The surface this nanobody covers on (R,R)-butanediol dehydrogenase from Staphylococcus aureus runs from one helix, through a short loop and an adjoining strand, to the end of another helix. It mixes hydrophobic side chains with exposed backbone and scattered charges. All structures and binding outcomes here are computed predictions, not measurements.

The target sequence is: MTNNKVALVTGGAQGIGFKIAERLVEDGFKVAVVDFNEEGAKAAALKLSSDGTKAIAIKADVSNRDDVFNAVRQTASAIWRFPCHG

The starting nanobody, 124 residues long, is: QVQLQESGGGLVQAGGSLRLSCAASGRTDSLIAMGWFRQAPGKEREFVAAVHWIGGTTYYADSVKGRFTISRDNAKNTVFLQMNSLKPEDTAVYYCAGLRRFDDVRKPENYAYWGKGTQVTVSS

Here is the predicted structure of the unmutated complex.
Amino acid sequence: MTNNKVALVTGGAQGIGFKIAERLVEDGFKVAVVDFNEEGAKAAALKLSSDGTKAIAIKADVSNRDDVFNAVRQTASAIWRFPCHG
Amino acid sequence: QVQLQESGGGLVQAGGSLRLSCAASGRTDSLIAMGWFRQAPGKEREFVAAVHWIGGTTYYADSVKGRFTISRDNAKNTVFLQMNSLKPEDTAVYYCAGLRRFDDVRKPENYAYWGKGTQVTVSS
């Protein structure tokens, strides 16, 4: 089942988090780069995917439970979209 | 069912600026991205810019980087293309398009919804 490998990487905009995200993309995952630094997350997603097929950015405060829950929902909505839901 | 309507086209001198708008209506929550494409007479439709609906990551064709900026109105389902330092080569019909699947934003064949287009003419 192609396109089923999806990962959410918190702190993914830089440092170790970005390296993890980069390796996941190399391994065939689509990645949500989750970070409080919105511009950093956007830049990281663009570096990981120049055509928009492998990564998205999500701004979230990972110490906030609602933000984390919403990041998971956004990832599912954007990347893990099922064909029968328009 | 997403309807797209472009506006803001016109005639402008080289070096000038224009701002295009694209209003989306209908089931806009189904959008993955919105993009701008352009087509000059006798040429193929060409990718200009796109923005992911979730997260706001932006993508640009090399020919427009540094001159054009795509943005989204957070309160409205409207996407803008700010075009600065316009050149005669930018003359084309500009189309707004909507992407429904997580796919290559640069390929027009991946876009499900299209506006009617707005003419941009850059005179020297």

Numbering runs sequentially along each chain and follows no antibody scheme. At the start, the binder's CDR1 loop sits by target A78 and R81, CDR2 spans the two helices, and CDR3 lies against the strand and the loop around target D51. Each round mutates the working design, meaning the best one so far.

Does Y59E improve predicted binding to the target? Binder Y59, in CDR2, rests against target L46, S50 and G52, where helix gives way to loop. No, predicted binding is far worse, and Y59 stays. The variant has no reliable pose. A short, charged glutamate probably cannot replace the broad ring that covers leucine and the neighbouring loop.

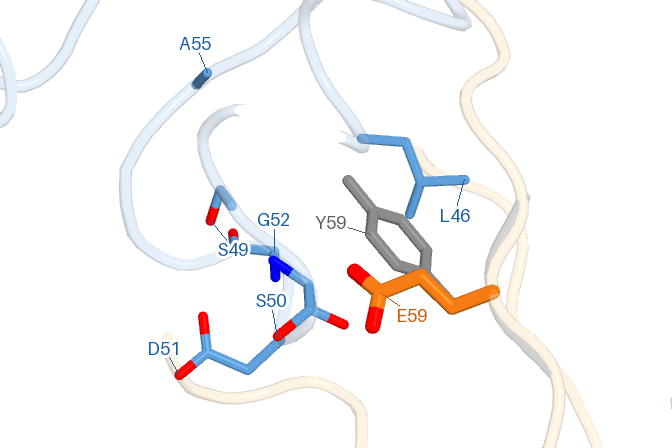
Y59E is overlaid on the earlier pose near target L46, S50 and G52, with the old side chain gray, the new one orange and target residues blue. These views use one predicted model apiece and draw its polar contacts as dashes; the discussion ignores those that don't recur across predictions.

Does the D103Q variant bind less well than the working design? Binder D103, in CDR3, only grazes target D51, G52 and T53. No, it is predicted to bind better, and it becomes the working design. Glutamine makes the same faint contacts, so these do not explain the gain. Removing a negative charge near target D51 may ease some repulsion.

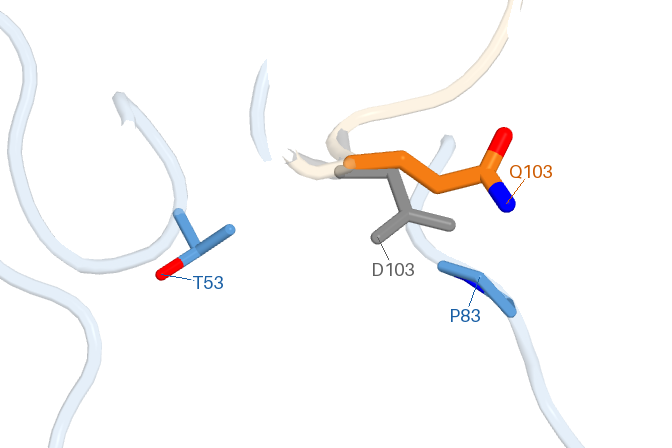
D103Q is shown with target T53 and P83.

Does G56Y help, hurt or make no difference? Binder G56, in CDR2, makes only glancing contact with target K42. The prediction is about neutral, so glycine stays. Tyrosine merely brushes target E38 and K42, which suggests there is room for a ring here but little for it to grip.

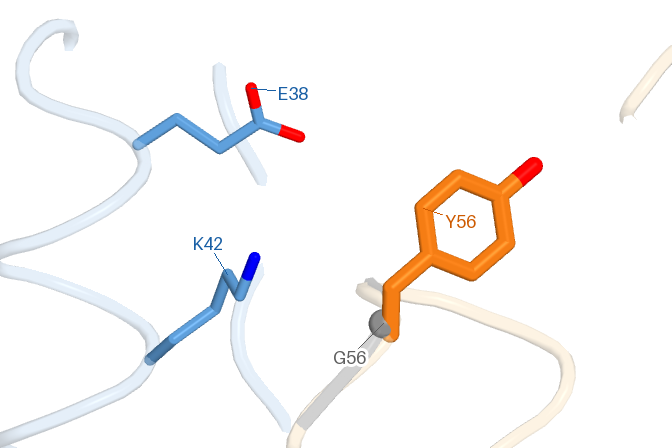
G56Y is shown with target E38 and K42.

Would you expect I54V + D104N to destabilise the complex? Binder I54 leans on the helix at target Q74 and A78, while binder D104 sits against target D51, acid beside acid. No, the complex is predicted to be more stable, and both mutations join the working design.

Valine and asparagine keep their predecessors' partners, and binder R106 trades its packing against target D51 for a hydrogen bond to the backbone of target S50. Asparagine has nearly the shape of aspartate without the charge, so relief of repulsion is a plausible reason. Because the mutations arrive together, though, neither can take the credit alone.

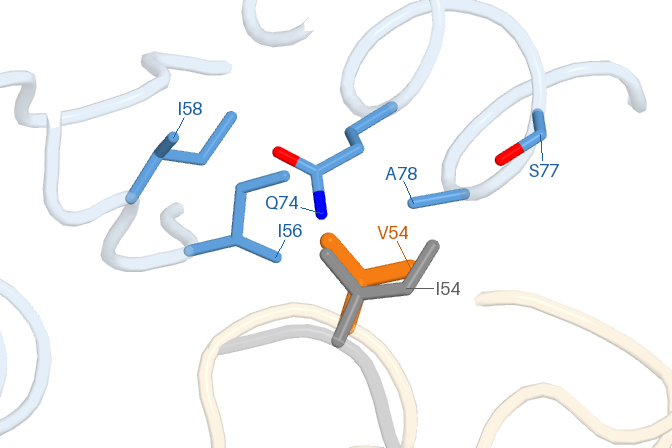
I54V is shown with target I56, I58, Q74, S77 and A78.

What verdict would you give T57N? Binder T57, in CDR2, rests on target L46. Unfavourable: predicted binding falls steeply, and the mutation is dropped. Asparagine leaves the leucine to lie against target K42 and hydrogen-bond to its backbone, and binder N104 gains a hydrogen bond to target D51. These polar additions apparently fail to pay for the lost hydrophobic contact.

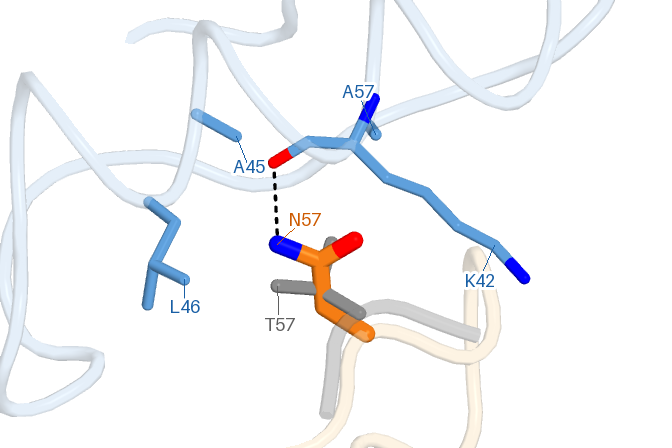
T57N is shown with target K42, A45, L46 and A57.

Does F102D + R106Q cost us anything? In CDR3, binder F102 nestles among target K30, T53, K54, I56 and I79, and binder R106 hydrogen-bonds to the backbone of target S50. Yes, a great deal of predicted binding is lost, and neither mutation is kept. The variant cannot be placed on the target with confidence. Losing the ring, the hydrogen bond or both could be responsible.

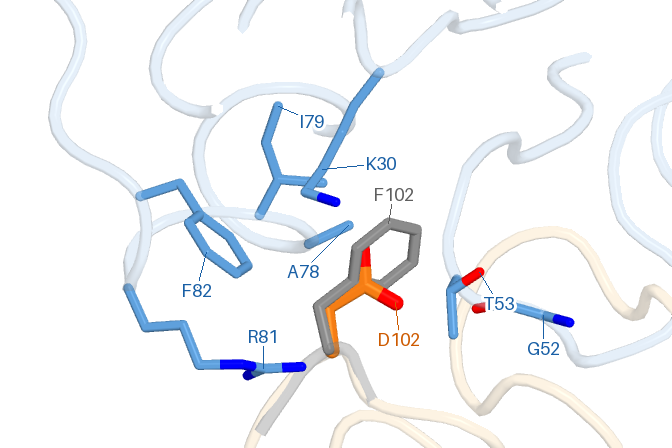
F102D is overlaid on the earlier pose near target K30, T53, I79 and R81.

Does F102D alone improve predicted binding? It removes the same ring from among target K30, T53, K54, I56 and I79, while leaving binder R106 intact. No, it makes predicted binding far worse, and F102 stays. Again no dependable pose emerges, so this mutation suffices for a large loss. Despite the nearby lysines, the site seems to need a nonpolar surface against its isoleucines and the lysines' carbon chains.

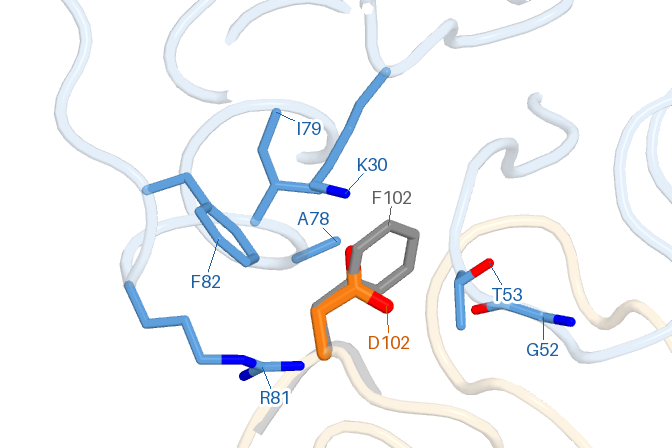
The single F102D variant is laid onto the earlier pose beside target K30, T53, A78 and I79.

Does the G55R variant bind less well than the working design? Binder G55, in CDR2, lightly touches target K42 and A57. Yes, it is predicted to bind far less well, and it is set aside. There is no trustworthy pose from which to read new contacts. Arginine may be too bulky this close to the target, or the loop may need a backbone shape that glycine adopts most easily.

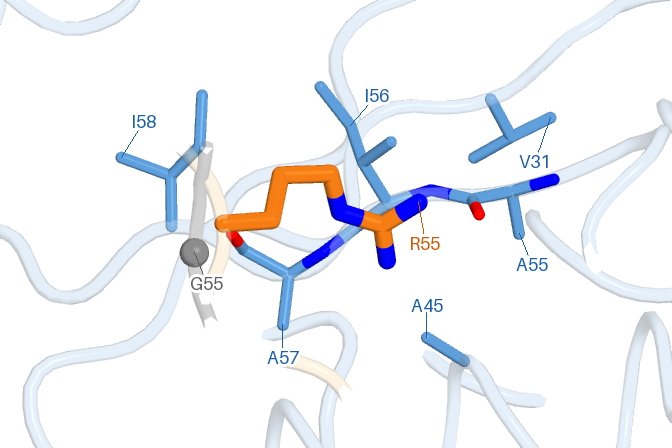
G55R is overlaid on the earlier pose near target A45, A55, I56, A57 and I58.

How would you rate R101E: helpful, harmful or neutral? Binder R101, in CDR3, just reaches target R81. Neutral: predicted binding hardly moves, and R101 is retained. Glutamate makes no lasting contact with the target. An opposite charge near an arginine looks attractive on paper, but it probably adds little when the side chains never settle together.

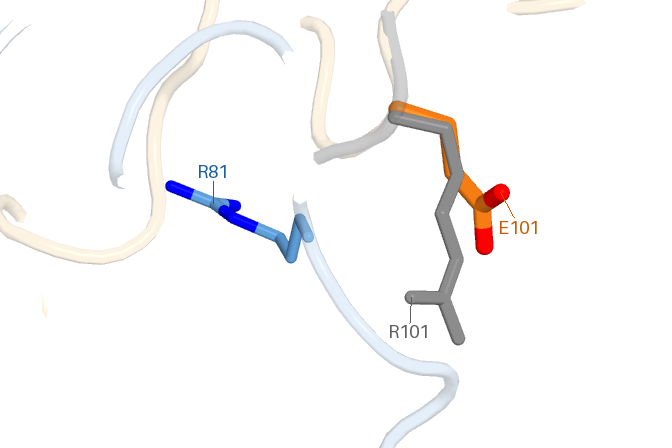
R101E is shown with target R81.

Would you expect H52Y to destabilise the complex? Binder H52, in CDR2, lies against target G52 and hydrogen-bonds to its backbone. Yes, the complex is predicted to be much less stable, so histidine stays. The variant's placement is uncertain. Tyrosine is longer and carries its hydrogen-bonding group elsewhere, so it probably cannot reproduce histidine's close fit to the target backbone.

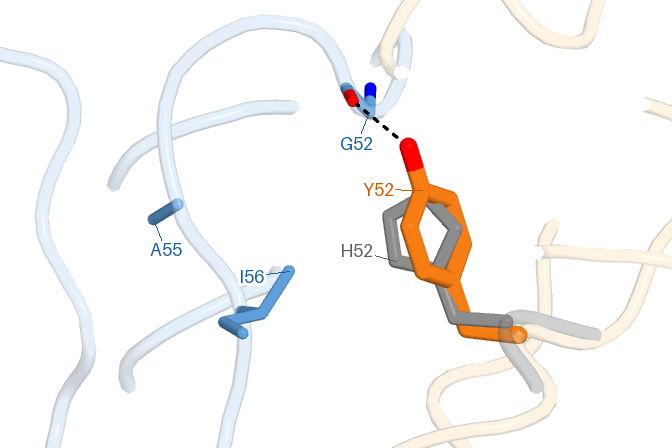
H52Y is shown with target G52, A55 and I56.

What is the verdict on V54L? Binder V54 sits against target Q74 and A78. Unfavourable: predicted binding goes down, and valine remains. Leucine keeps target Q74 but loses A78, although binder R106 regains its packing on target D51. Valine and the original isoleucine both branch right next to the backbone and both reach that alanine, suggesting that shape matters here as well as hydrophobicity.

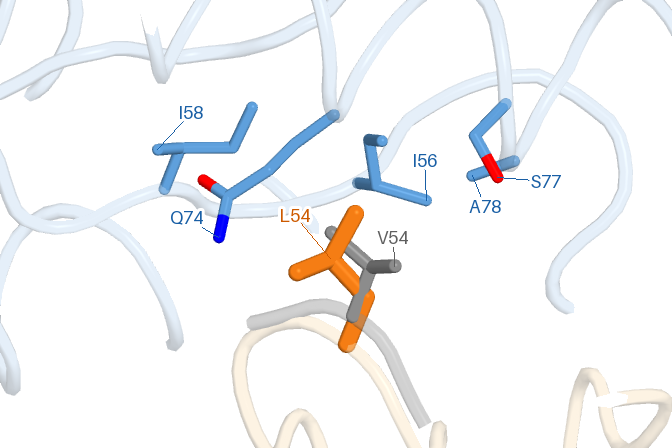
V54L is shown with target I56, I58, Q74, S77 and A78.

Is there a cost to T57R + Y59L? Binder T57 and Y59 both cover target L46, and the tyrosine extends to target S50 and G52. Yes, the predicted loss of binding is large, and the pair is discarded. No convincing pose remains. Changing both partners of the target leucine may break up that patch, but this round cannot divide the blame.

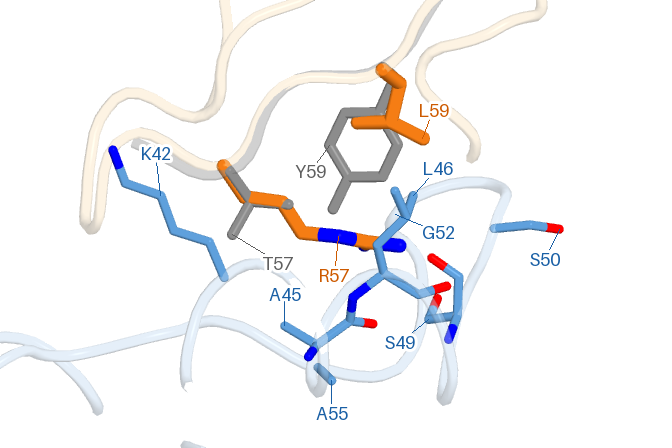
T57R + Y59L is overlaid on the earlier pose near target K42, L46, S50 and G52.

Does H52S improve predicted binding? It puts a small polar side chain where binder H52 touches target G52 and bonds to its backbone. No, predicted binding is far worse, and H52 is kept. This variant also lacks a reliable pose, and serine is probably too short to span the gap. With both a larger and a smaller replacement faring badly, histidine's particular geometry appears to matter.

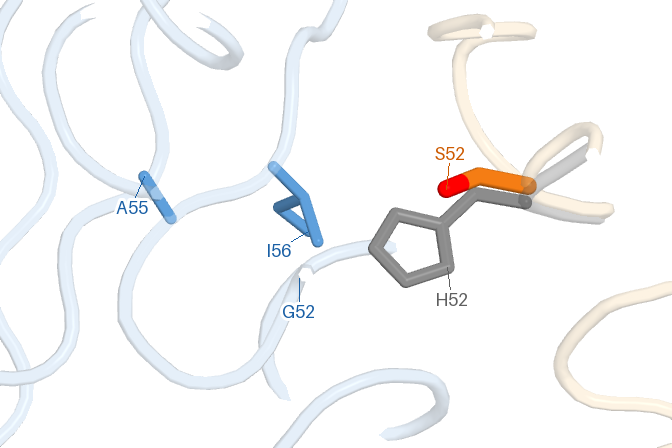
H52S is shown with target G52, A55 and I56.

Does the T57V variant bind less well than the working design? Binder T57 lies on target L46, and valine swaps its hydroxyl for a methyl. No, it is predicted to bind better, and T57V is carried forward. Valine holds on to target L46 and adds packing against K42, while binder R106 settles against target D51 again. The same branched shape with a more nonpolar surface likely suits both leucine and the carbon chain of lysine, which would also explain asparagine's poor showing.

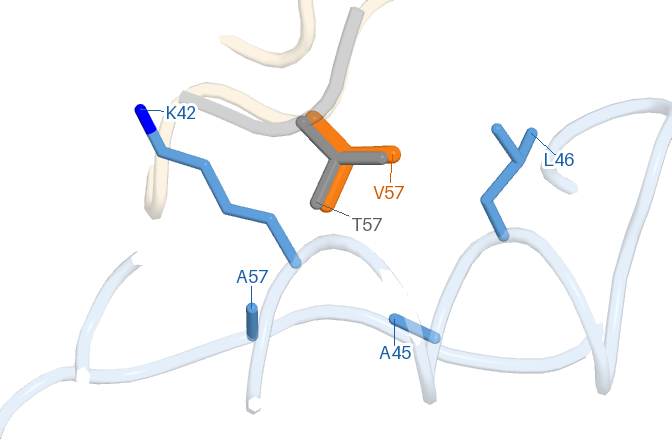
T57V is shown with target K42, A45, L46 and A57.

Does T58S help, hurt or leave things level? Binder T58 only skims target L46. Predicted binding stays about level, and the working design keeps threonine. Serine makes the same marginal contact, so the missing methyl probably contributes little to the interface.

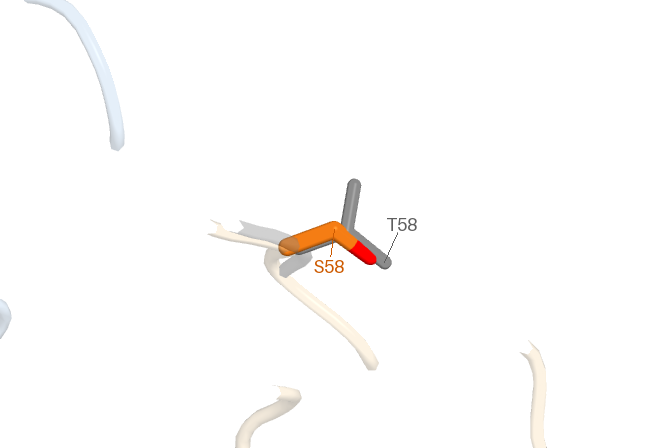
T58S is shown with no target residue close enough to be drawn.

Would you expect F102K to destabilise the complex? In the working design, binder F102 is surrounded by target K30, T53, K54, A55, I56 and I79. Yes, the predicted destabilisation is severe, and phenylalanine stays. The variant finds no dependable position. Lysine may be repelled by the target's own lysines, but since aspartate also fares badly, the simpler inference is that neither charge can substitute for the hydrophobic ring.

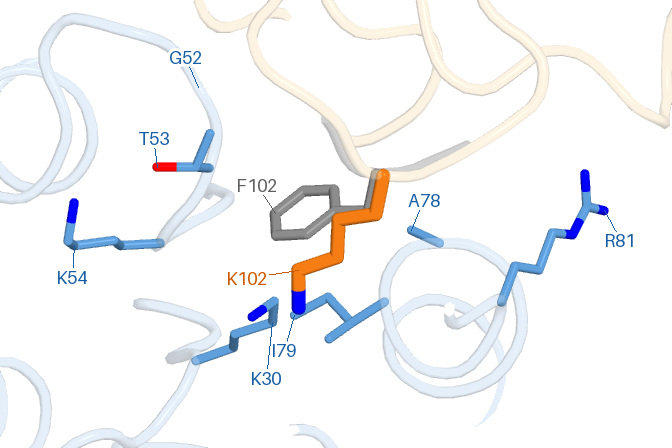
F102K is overlaid on the earlier pose near target K30, T53, K54 and I79.

What verdict would you give V57S? Binder V57 presses against target K42 and L46. Unfavourable: predicted binding drops sharply, so valine is retained. Serine loses the leucine and only brushes target K42, A45 and A57. A consistent reading is that this position needs to cover target L46, as threonine and valine do and asparagine and serine do not.

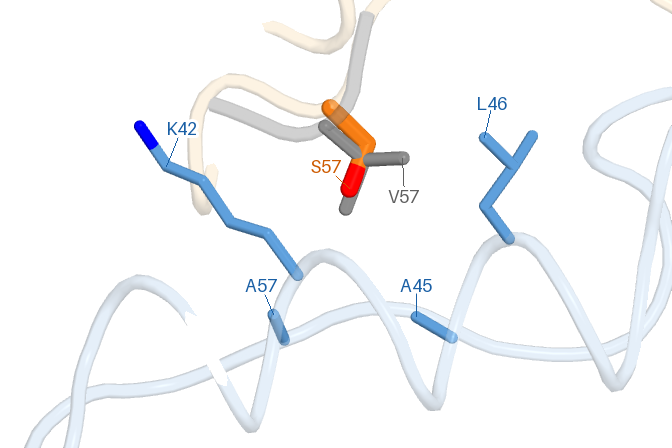
V57S is shown with target K42, A45, L46 and A57.

Does Q103D, a return to the starting residue, cost us anything? Binder Q103 is in light contact with target D51, G52 and T53. No, predicted binding holds about steady, and the working design keeps glutamine. Aspartate grazes the same residues, so the contacts do not explain why D103Q helps earlier while its reversal is neutral now. Perhaps one acid near target D51 is tolerable once binder position 104 is uncharged.

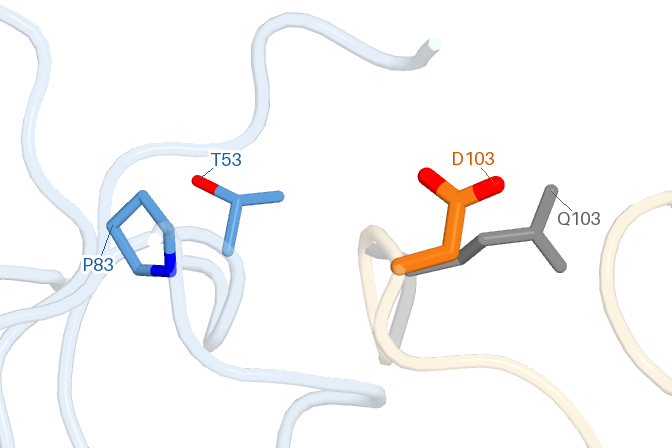
Q103D is shown with target T53 and P83.

Does I32A improve predicted binding? Binder I32, in CDR1, rests against target A78 and R81. No, the prediction is roughly neutral, and isoleucine stays.

Alanine scarcely reaches target R81, and other contacts shift. Binder V54 loses target Q74 and A78, and binder F102 loses target K30 but gains a backbone-to-backbone hydrogen bond with target R81. Binder R101 now bonds to the backbone of target W80 and lies against P83. These gains may offset the losses, so a flat outcome need not mean an unchanged interface.

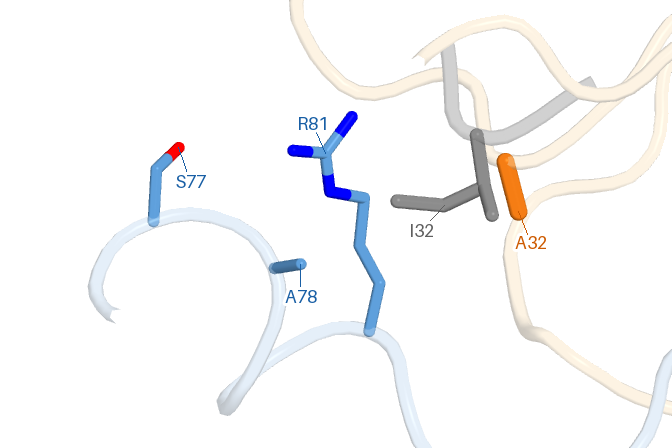
I32A is shown with target S77, A78 and R81.

The best design overall carries I54V + T57V + D103Q + D104N. It is predicted to bind far better than the starting nanobody, and its interface is modelled with confidence.

Its sequence is: QVQLQESGGGLVQAGGSLRLSCAASGRTDSLIAMGWFRQAPGKEREFVAAVHWVGGVTYYADSVKGRFTISRDNAKNTVFLQMNSLKPEDTAVYYCAGLRRFQNVRKPENYAYWGKGTQVTVSS

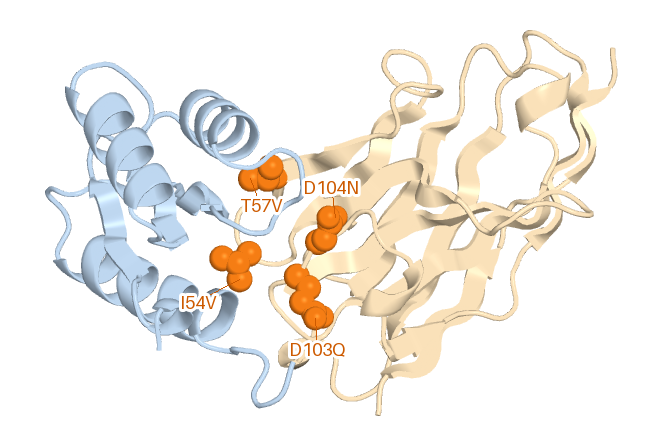
The whole final complex is shown with the target pale blue, the binder pale orange and the side chains that differ from the start as orange spheres.

For this target, the predictions favour a binder built on well-fitted hydrophobic contacts. Binder F102 supplies a ring for the patch around target I56 and I79, while binder Y59 and a small, branched, nonpolar V57 cover target L46. Binder position 54 does better with valine than leucine against target Q74 and A78. Histidine at binder position 52 and glycine at 55 are worth preserving, probably for their close fit.

Around target D51, the favoured design has uncharged amides at binder positions 103 and 104, although the benefit at 103 depends on context and the change at 104 is never tested alone. It also retains hydrogen bonds from the backbones of binder D29 and S30 to target R81, from the binder V105 backbone to that of target D51, and from binder R106 to the backbone of target S50. Binder positions 32, 56, 58 and 101 each tolerate the one substitution tried, without gain.

The predictions argue against putting a charge in place of the binder's rings at 59 or 102, a bulky arginine at 55, tyrosine or serine at 52, or a polar side chain at 57 that gives up target L46, even if it brings a new hydrogen bond.